Side-chain preferences of a minibinder against a Hyphomonas phosphopantetheinyl transferase domain

The target, a 4'-phosphopantetheinyl transferase domain-containing protein from Hyphomonas, is represented by this sequence: MLQDFRPFPKCGPAEPGAEGAWFWHSASGRLNEAVLSGADKVRISRLVSDEKRDQLGRNLSQRRELLSHLLAEPAADIAIAHDPEGRPFLPDFPDVSVSFSDSGTANALALVRSGKVGVDVETVRPIGWQAMLPMLSSEVEARDIRSAVEGVSGLAGFFRCWAAKEAILKSAGTGLKGGAPRIHLPREVISGQQDQFSLAHDGLTLRVEIFETGELVLSRAMSV

The starting design is a helical minibinder of 64 residues: MSIKQKLKKLASEDDEELEKFLEYILEKYGIEALKGLKEEFEGKVDEYSENVVKILKKVIKEAE

This is the structural model for those sequences.
């Protein structure tokens, strides 16, 4: 079965040399053991459940297949390392920035060939969102988020804001004192009237995009 | 770094530091915030997320 890597809005298909962001469901593809690295196999082996091993194996192998296509390199040969803060990077491609995210079977990958990128995918579902708001937002933002959840957006209003802040923090990464509450989303983004914005954060200008499809909310933040 | 990145990083390095950080979250934001984080990480399948859930369960249980 061919894996369908769907582009984010305003991004093109996953072709060699492309940059952008893509999303897919791991259940619609396969576990391809041939592309897994030794480190991948060690990670998979640490899980006890056969079901969880299969799920992680699917996520890791499909991620490598996408990277392989984008970079025109054999999938198993692409080195994926992590910096001290846990962000993935590609040692053999020092100018390339990548970001990965998963929620349930949903997966997202972003790749830019210069600058920084972050991506987040969230599954809209019942969650203790009201209690989580102080970790995510300022008091003013929290009121706007509650209004969005109570309005036409429903729970997608919460996940829209969370996905955007996660993508931003993953792209900029360092020096963010106070975390997500220090990032101020435009009211129109919180309400869902606007699906993109720019923000200055830690010396970077970031372009942030959010979209919803089915039960998913996705966001990409990239330096410009 | 995001809270999710922080938790996964600690889960990969030091269970004691992860527990201390979650106790800080408990004190600052309350037990229902921890339960929300647990619900978020329960949807992930990697070994670091499993460890986050394990330690979250411990901290939540001890606070109840």

The target site has a nonpolar patch around Ile127, Met135 and Trp162, an acidic cluster of Asp120, Glu122 and Glu166, and a basic flank bearing Arg43, Arg46 and Lys52. The binder's first three helices meet the patch, its Lys4 reaches the acids, and its Glu47 and Glu50 face the flank. All structures and binding effects described here come from computation and have not been measured in a laboratory. Each round mutates the baseline, the best design so far.

The first round makes A33Y+E50D, and the complex is predicted to form far less readily. In the baseline, binder Ala33 rests against target Met135, while binder Glu50 lies along target Leu47 and forms a salt bridge with target Lys52. The mutant cannot be placed reliably on the target. A bulky ring may crowd Met135, or the shorter acid may fall short of the lysine, but this pair does not separate the possibilities.

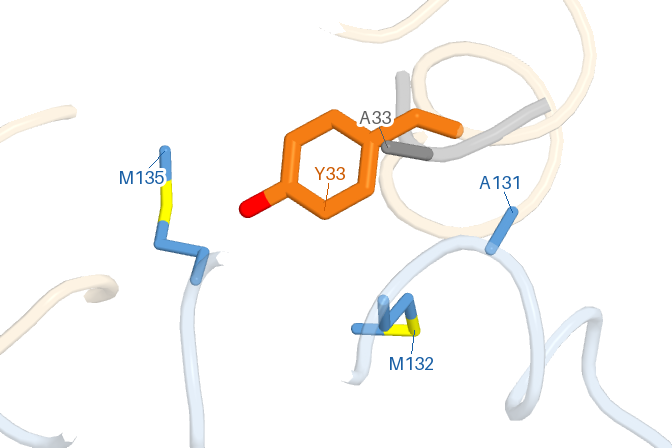
A33Y is shown beside target Ala131, Met132 and Met135, with the old side chain in gray, the new one in orange and target residues in blue. Throughout, dashed lines are the polar contacts of just the one model drawn; a bond that most other predictions lack is treated as absent in the text.

Following G36D+E47D, predicted binding is greatly reduced. Binder Gly36 originally grazes target Ile127 and Met132, and binder Glu47 pairs with target Arg43. No dependable arrangement emerges for the mutant. One plausible cause is the arrival of a charged side chain beside nonpolar groups, where it could lose water without gaining a partner.

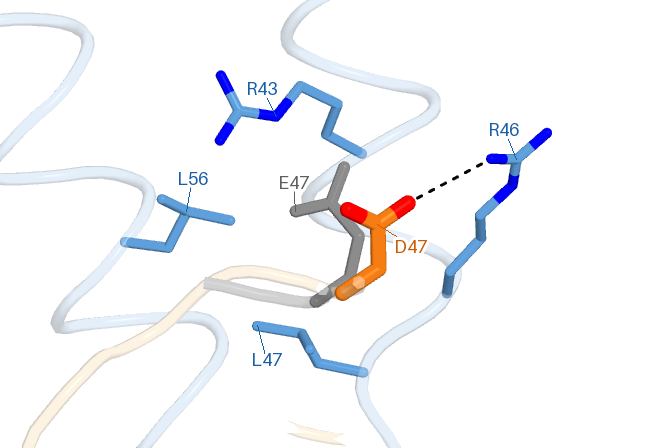
E47D is shown with target Arg43, Arg46, Leu47 and Leu56.

D46S lowers the computed affinity. Binder Asp46 sits in a loop close to the like charge of target Asp102, whereas serine only brushes target Leu56. Removing an apparent repulsion would ordinarily be expected to help, so the contacts do not explain the loss.

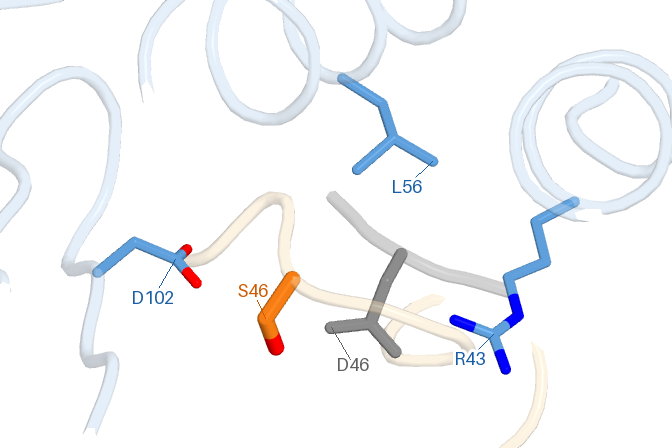
D46S is shown with target Arg43, Leu56 and Asp102.

With L37Q+G43Q, modelled binding weakens. On the binder's third helix, Gln37 meets target Met135 as leucine does, and Gln43 keeps the backbone hydrogen bond to target Gly104 while adding contact with target Arg125. Elsewhere, binder Lys9 leaves target Glu85, and binder Glu50 loses its salt bridge. An amide may suit methionine less well than leucine does, although neither mutation is tested alone.

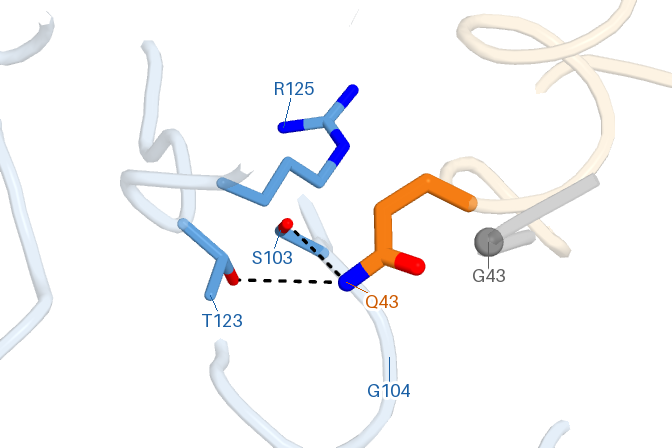
G43Q is shown with target Ser103, Gly104, Thr123 and Arg125.

If the binder undergoes Q5R, the complex is expected to form about as readily. Binder Gln5, on the first helix, lies against target Lys170. Arginine keeps that contact and also reaches target Arg87, where the repulsion of like charges may offset the added surface. The starting design remains the baseline.

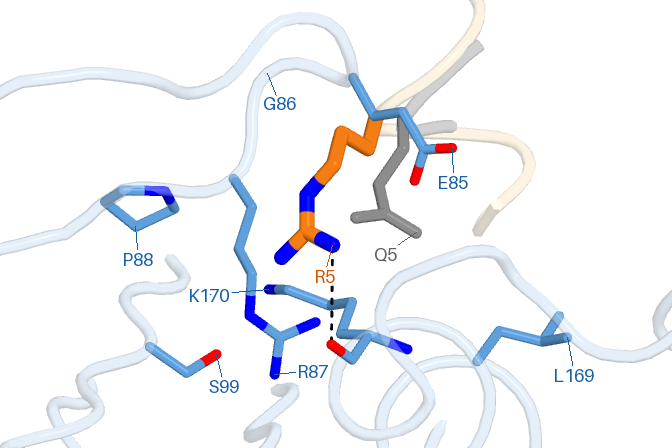
Q5R is shown among target residues including Glu85, Arg87, Leu169 and Lys170.

Following K9L+E47D, predicted binding is enhanced, and both mutations enter the baseline. Binder Lys9 touches target Pro84 and Glu85, of which leucine retains only Glu85. In the binder's loop, Glu47 has a salt bridge to target Arg43 alone, whereas Asp47 bridges to target Arg43 and Arg46 and touches target Leu47. Binder Tyr48 also settles against target Arg43. The shorter acid appears better placed for the two arginines, but the gain cannot be assigned to one mutation. Since E47D also occurs in the second round, G36D becomes the likelier cause of that earlier loss.

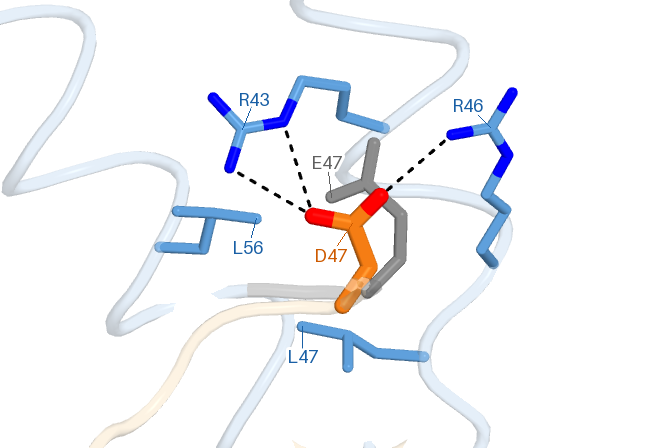
E47D is shown beside target Arg43, Arg46, Leu47 and Leu56.

K4W+E50V sharply lowers the predicted affinity. Binder Lys4 forms salt bridges with target Asp120 and Glu122, while tryptophan lies instead against target Met132, Leu136 and Trp162. On the binder's fourth helix, Val50 keeps contact with target Leu47 but cannot replace the salt bridge to target Lys52. The bulk of the indole, the missing acid at position 50, or both could be responsible.

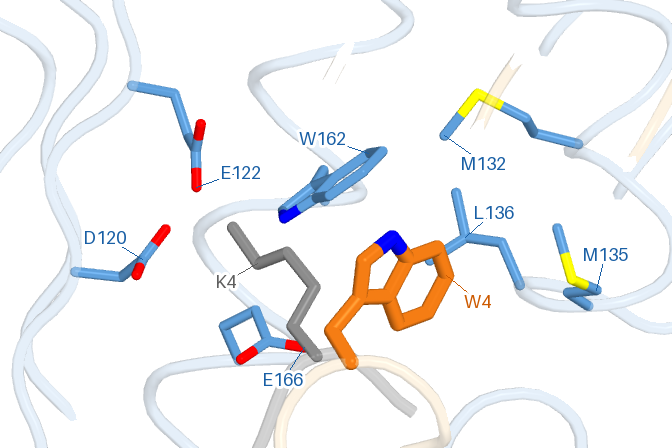
K4W is shown among target residues including Asp120, Glu122, Met132, Leu136 and Trp162.

With K4E+E39Q, modelled binding holds about steady, and the baseline is unchanged. Binder Glu4 gives up lysine's salt bridges and sits near the like charges of target Asp120 and Glu166, but gains a salt bridge to target Lys170 and a backbone hydrogen bond to Glu166. Binder Ile3 shifts from target Met135 to Trp162. Binder Gln39 keeps glutamate's contacts with target Ile127 and Gly128, and its backbone bonds to target Arg125. These new interactions may compensate for the charge reversal.

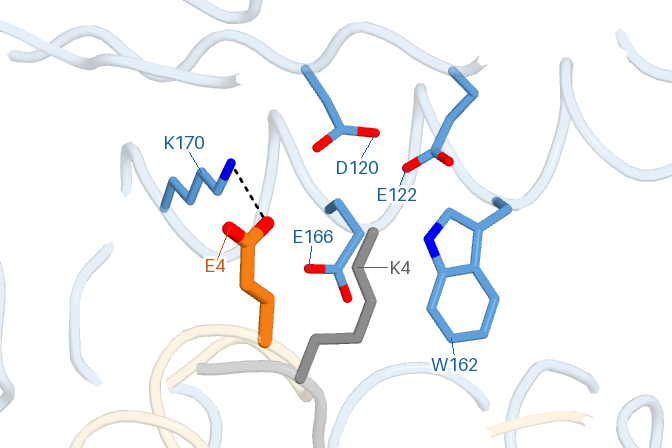
K4E is shown with target Asp120, Glu122, Trp162, Glu166 and Lys170.

If the binder takes L9N+D47Q, the complex is predicted to form far less readily. Binder Asn9 trades leucine's contact with target Glu85 for a hydrogen bond to its backbone. Binder Gln47 still touches target Arg46 but loses the salt bridges to both arginines, and binder Tyr48 parts from target Arg43. Neutralizing an acid that faces this basic flank is the likelier explanation, though L9N may contribute.

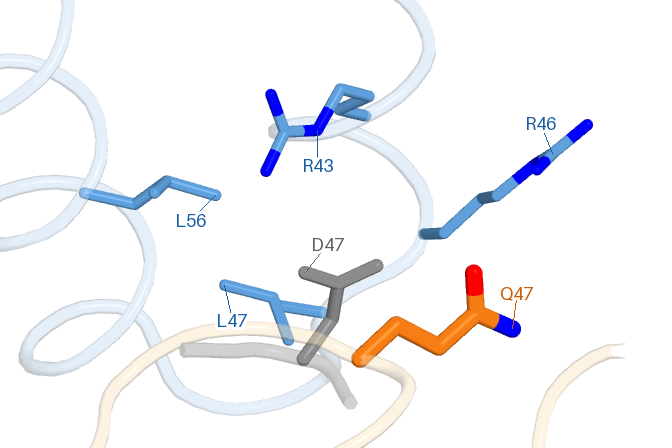
D47Q is shown with target Arg43, Arg46, Leu47 and Leu56.

Following I3V, computed binding is essentially unaltered. Valine, a carbon smaller, still reaches target Met135 from the binder's first helix. Binder Ala33 loses its contact with that methionine, while binder Gln5 and Tyr48 gain hydrogen bonds to target Glu166 and Arg43, respectively. Either branched side chain seems adequate in this setting, and the baseline keeps isoleucine.

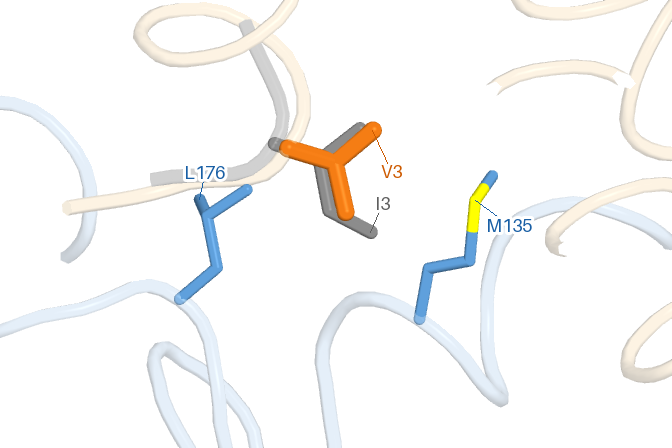
I3V is shown with target Met135 and Leu176.

I3V+K4E lowers the predicted affinity. Binder Glu4 again exchanges lysine's acidic partners for target Lys170, and binder residue 3 moves from target Met135 to Trp162. Binder Ala33 also loses Met135. Each mutation is tolerated in an earlier round, so their effects seem to depend on context: valine may be too small to compensate once the charge reversal rearranges this end of the helix.

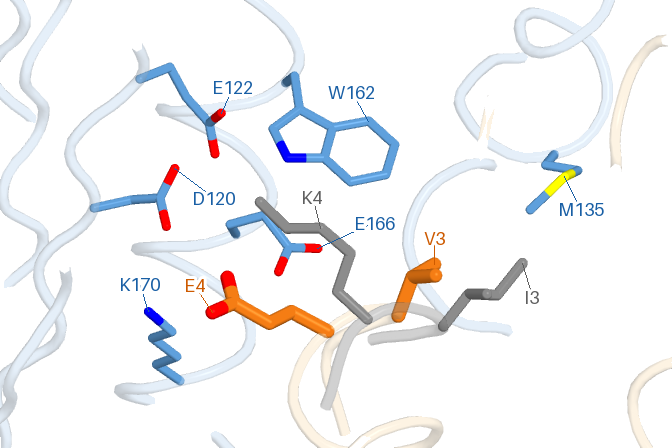
I3V+K4E is shown with target Asp120, Glu122, Met135, Trp162, Glu166 and Lys170.

With A33Y alone, modelled binding weakens greatly. The methyl group of binder Ala33 fits against target Met135, and the tyrosine variant again has no trustworthy placement. This isolates position 33 and suggests that there is too little room for a ring. A33Y could therefore account for the first round, leaving the effect of E50D unknown.

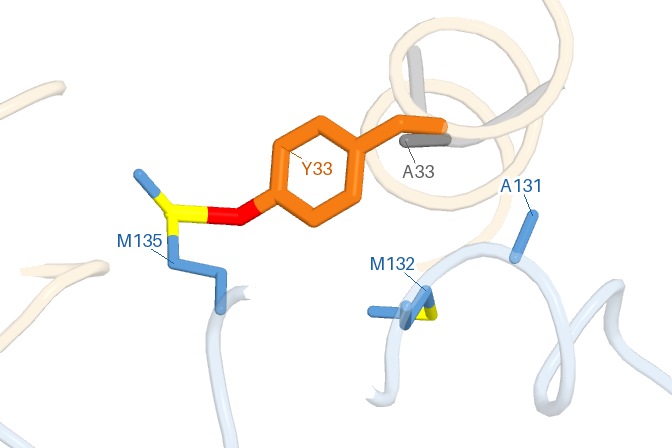
A33Y is shown with target Ala131, Met132 and Met135.

If the binder undergoes E40Y, the complex is predicted to form more readily, and the mutation joins the baseline. Binder Glu40, on the third helix, forms a salt bridge with target Arg125 and touches Trp162, but lies close to the negative charge of target Glu122. Tyrosine makes a hydrogen bond to Glu122, rests against Glu122, Ile127 and Trp162, and preserves the backbone bond to Arg125. Its ring suits the nonpolar patch and its hydroxyl suits the adjoining acid. Together these apparently outweigh the lost salt bridge, the lost backbone bond from binder Gly43 to target Gly104, and looser packing around binder Asp47.

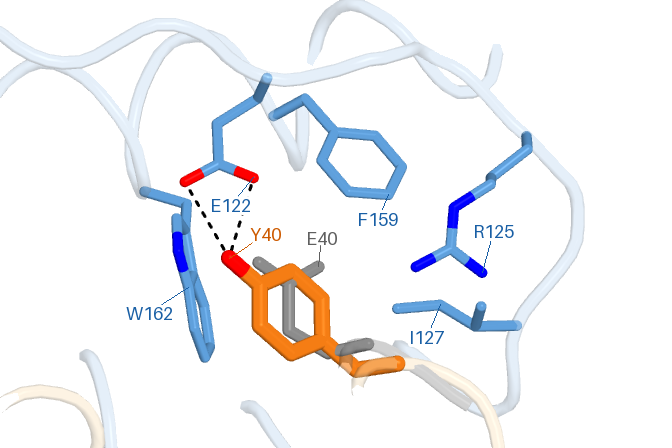
E40Y is shown with target Glu122, Arg125, Ile127, Phe159 and Trp162.

Following K4E alone, predicted binding is about the same, and the baseline keeps lysine. Its salt bridges give way to an acid near target Asp120, Glu122 and Glu166, this time without a bridge to Lys170, and binder Ile3 leaves target Met135. However, binder Lys44 now pairs with target Glu122, binder Tyr40 bonds to target Trp162, and binder Leu37 reaches target Met132. Such adjustments may explain why Lys4 is more replaceable than its contacts suggest.

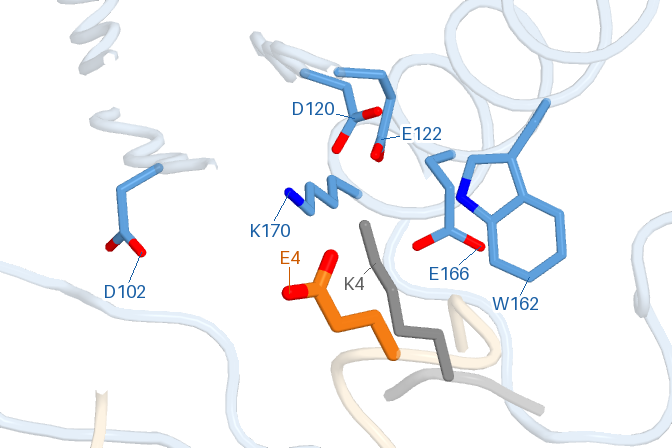
K4E is shown with target Asp102, Asp120, Glu122, Trp162, Glu166 and Lys170.

G36Y+E50W lowers the computed affinity. Where binder Gly36 scarcely meets the target, tyrosine spreads across target Ile127, Gly128, Trp129, Met132, Phe158 and Trp162. Yet binder Ala33 and Leu37 lose target Met135, and binder Glu39 loses its bond to target Gly128. Binder Trp50 forfeits the salt bridge to target Lys52 and finds no lasting partner. Displacement of the third helix, loss of the acid, or both may outweigh the new packing.

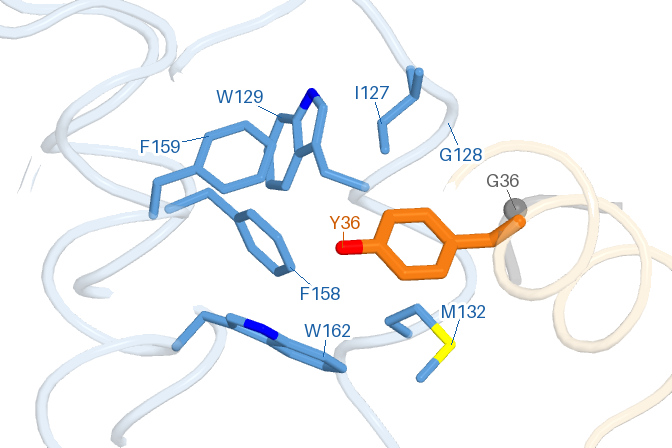
G36Y is shown among target residues including Ile127, Trp129, Met132, Phe158 and Trp162.

With E32N, predicted binding holds about steady, and the mutation is not retained. Both glutamate and asparagine at binder position 32 only skim target Ala131, which suggests a peripheral position where charge matters little.

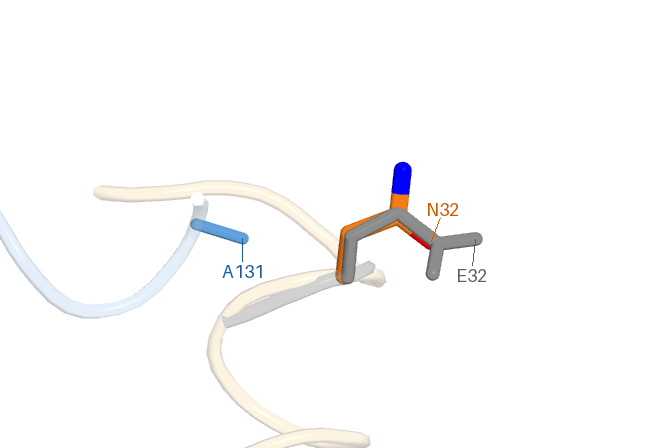
E32N is shown beside target Ala131.

If the binder takes G43H, the complex is expected to form about as readily. Binder Gly43 has no persistent contact in this baseline, whereas histidine meets target Ser103, Gly104, Thr123 and Arg125 and makes a hydrogen bond to Thr123. Among other adjustments, binder Tyr40 loses target Ile127, and binder Glu39 loses its backbone bond to Arg125. Gains and losses may cancel, and glycine stays.

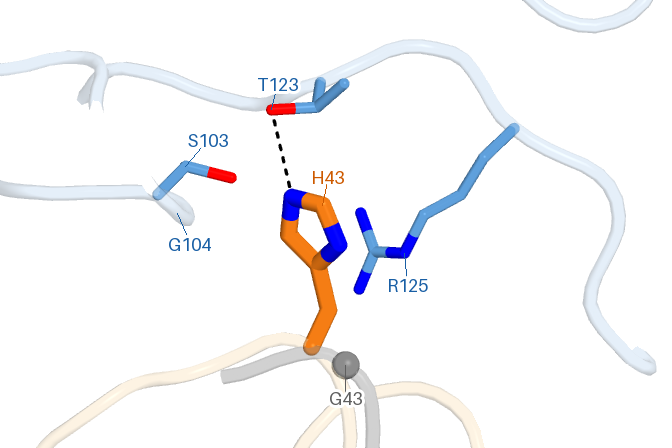
G43H is shown with target Ser103, Gly104, Thr123 and Arg125.

Following E39Q, modelled binding is essentially unaltered, and the baseline stands. Like glutamate, binder Gln39 lies against target Ile127, bonds to the backbone of target Gly128, and uses its own backbone to bond to target Arg125. None of these interactions requires a charge, which probably explains why the amide serves equally well.

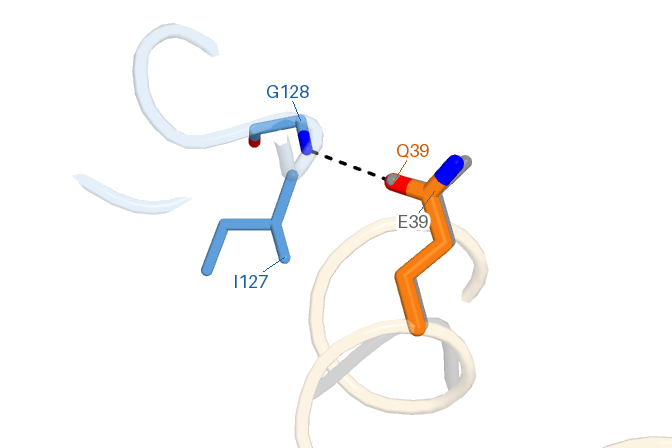
E39Q is shown with target Ile127 and Gly128.

The best design carries K9L+E40Y+E47D, has a confidently modelled interface, and is predicted to bind far better than the starting design: MSIKQKLKLLASEDDEELEKFLEYILEKYGIEALKGLKEYFEGKVDDYSENVVKILKKVIKEAE

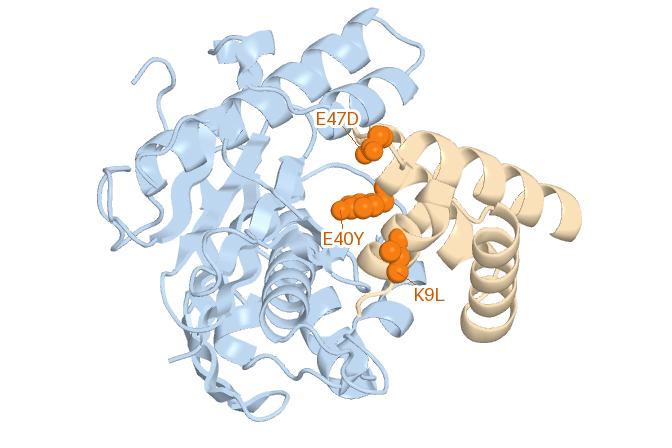
The final complex is shown with the target in pale blue, the binder in pale orange, and the side chains that differ from the start as orange spheres.

The predictions favor a binder that covers the nonpolar patch and presents acids to the basic flank. At binder position 40 they prefer tyrosine to glutamate, with the ring against target Ile127 and Trp162 and a hydrogen bond to target Glu122. Binder Ile3, Tyr29, Ala33 and Leu37 surround target Met135, and the results support keeping position 33 small and, less certainly, position 37 nonpolar. On the flank, the favored arrangement has binder Asp47 facing target Arg43 and Arg46 and binder Glu50 facing target Lys52, although this evidence comes from paired mutations. Binder Asp46 is preferred to serine for reasons the contacts do not reveal, and the separate contribution of binder Leu9 is unresolved.

Binder positions 3, 4, 5, 32, 39 and 43 each tolerate a substitution without predicted gain. The predictions argue against tyrosine at 33 and against combining valine at 3 with glutamate at 4. More tentatively, they disfavor tryptophan at 4, a charged or bulky replacement for glycine at 36, and removal of the acids at 47 and 50.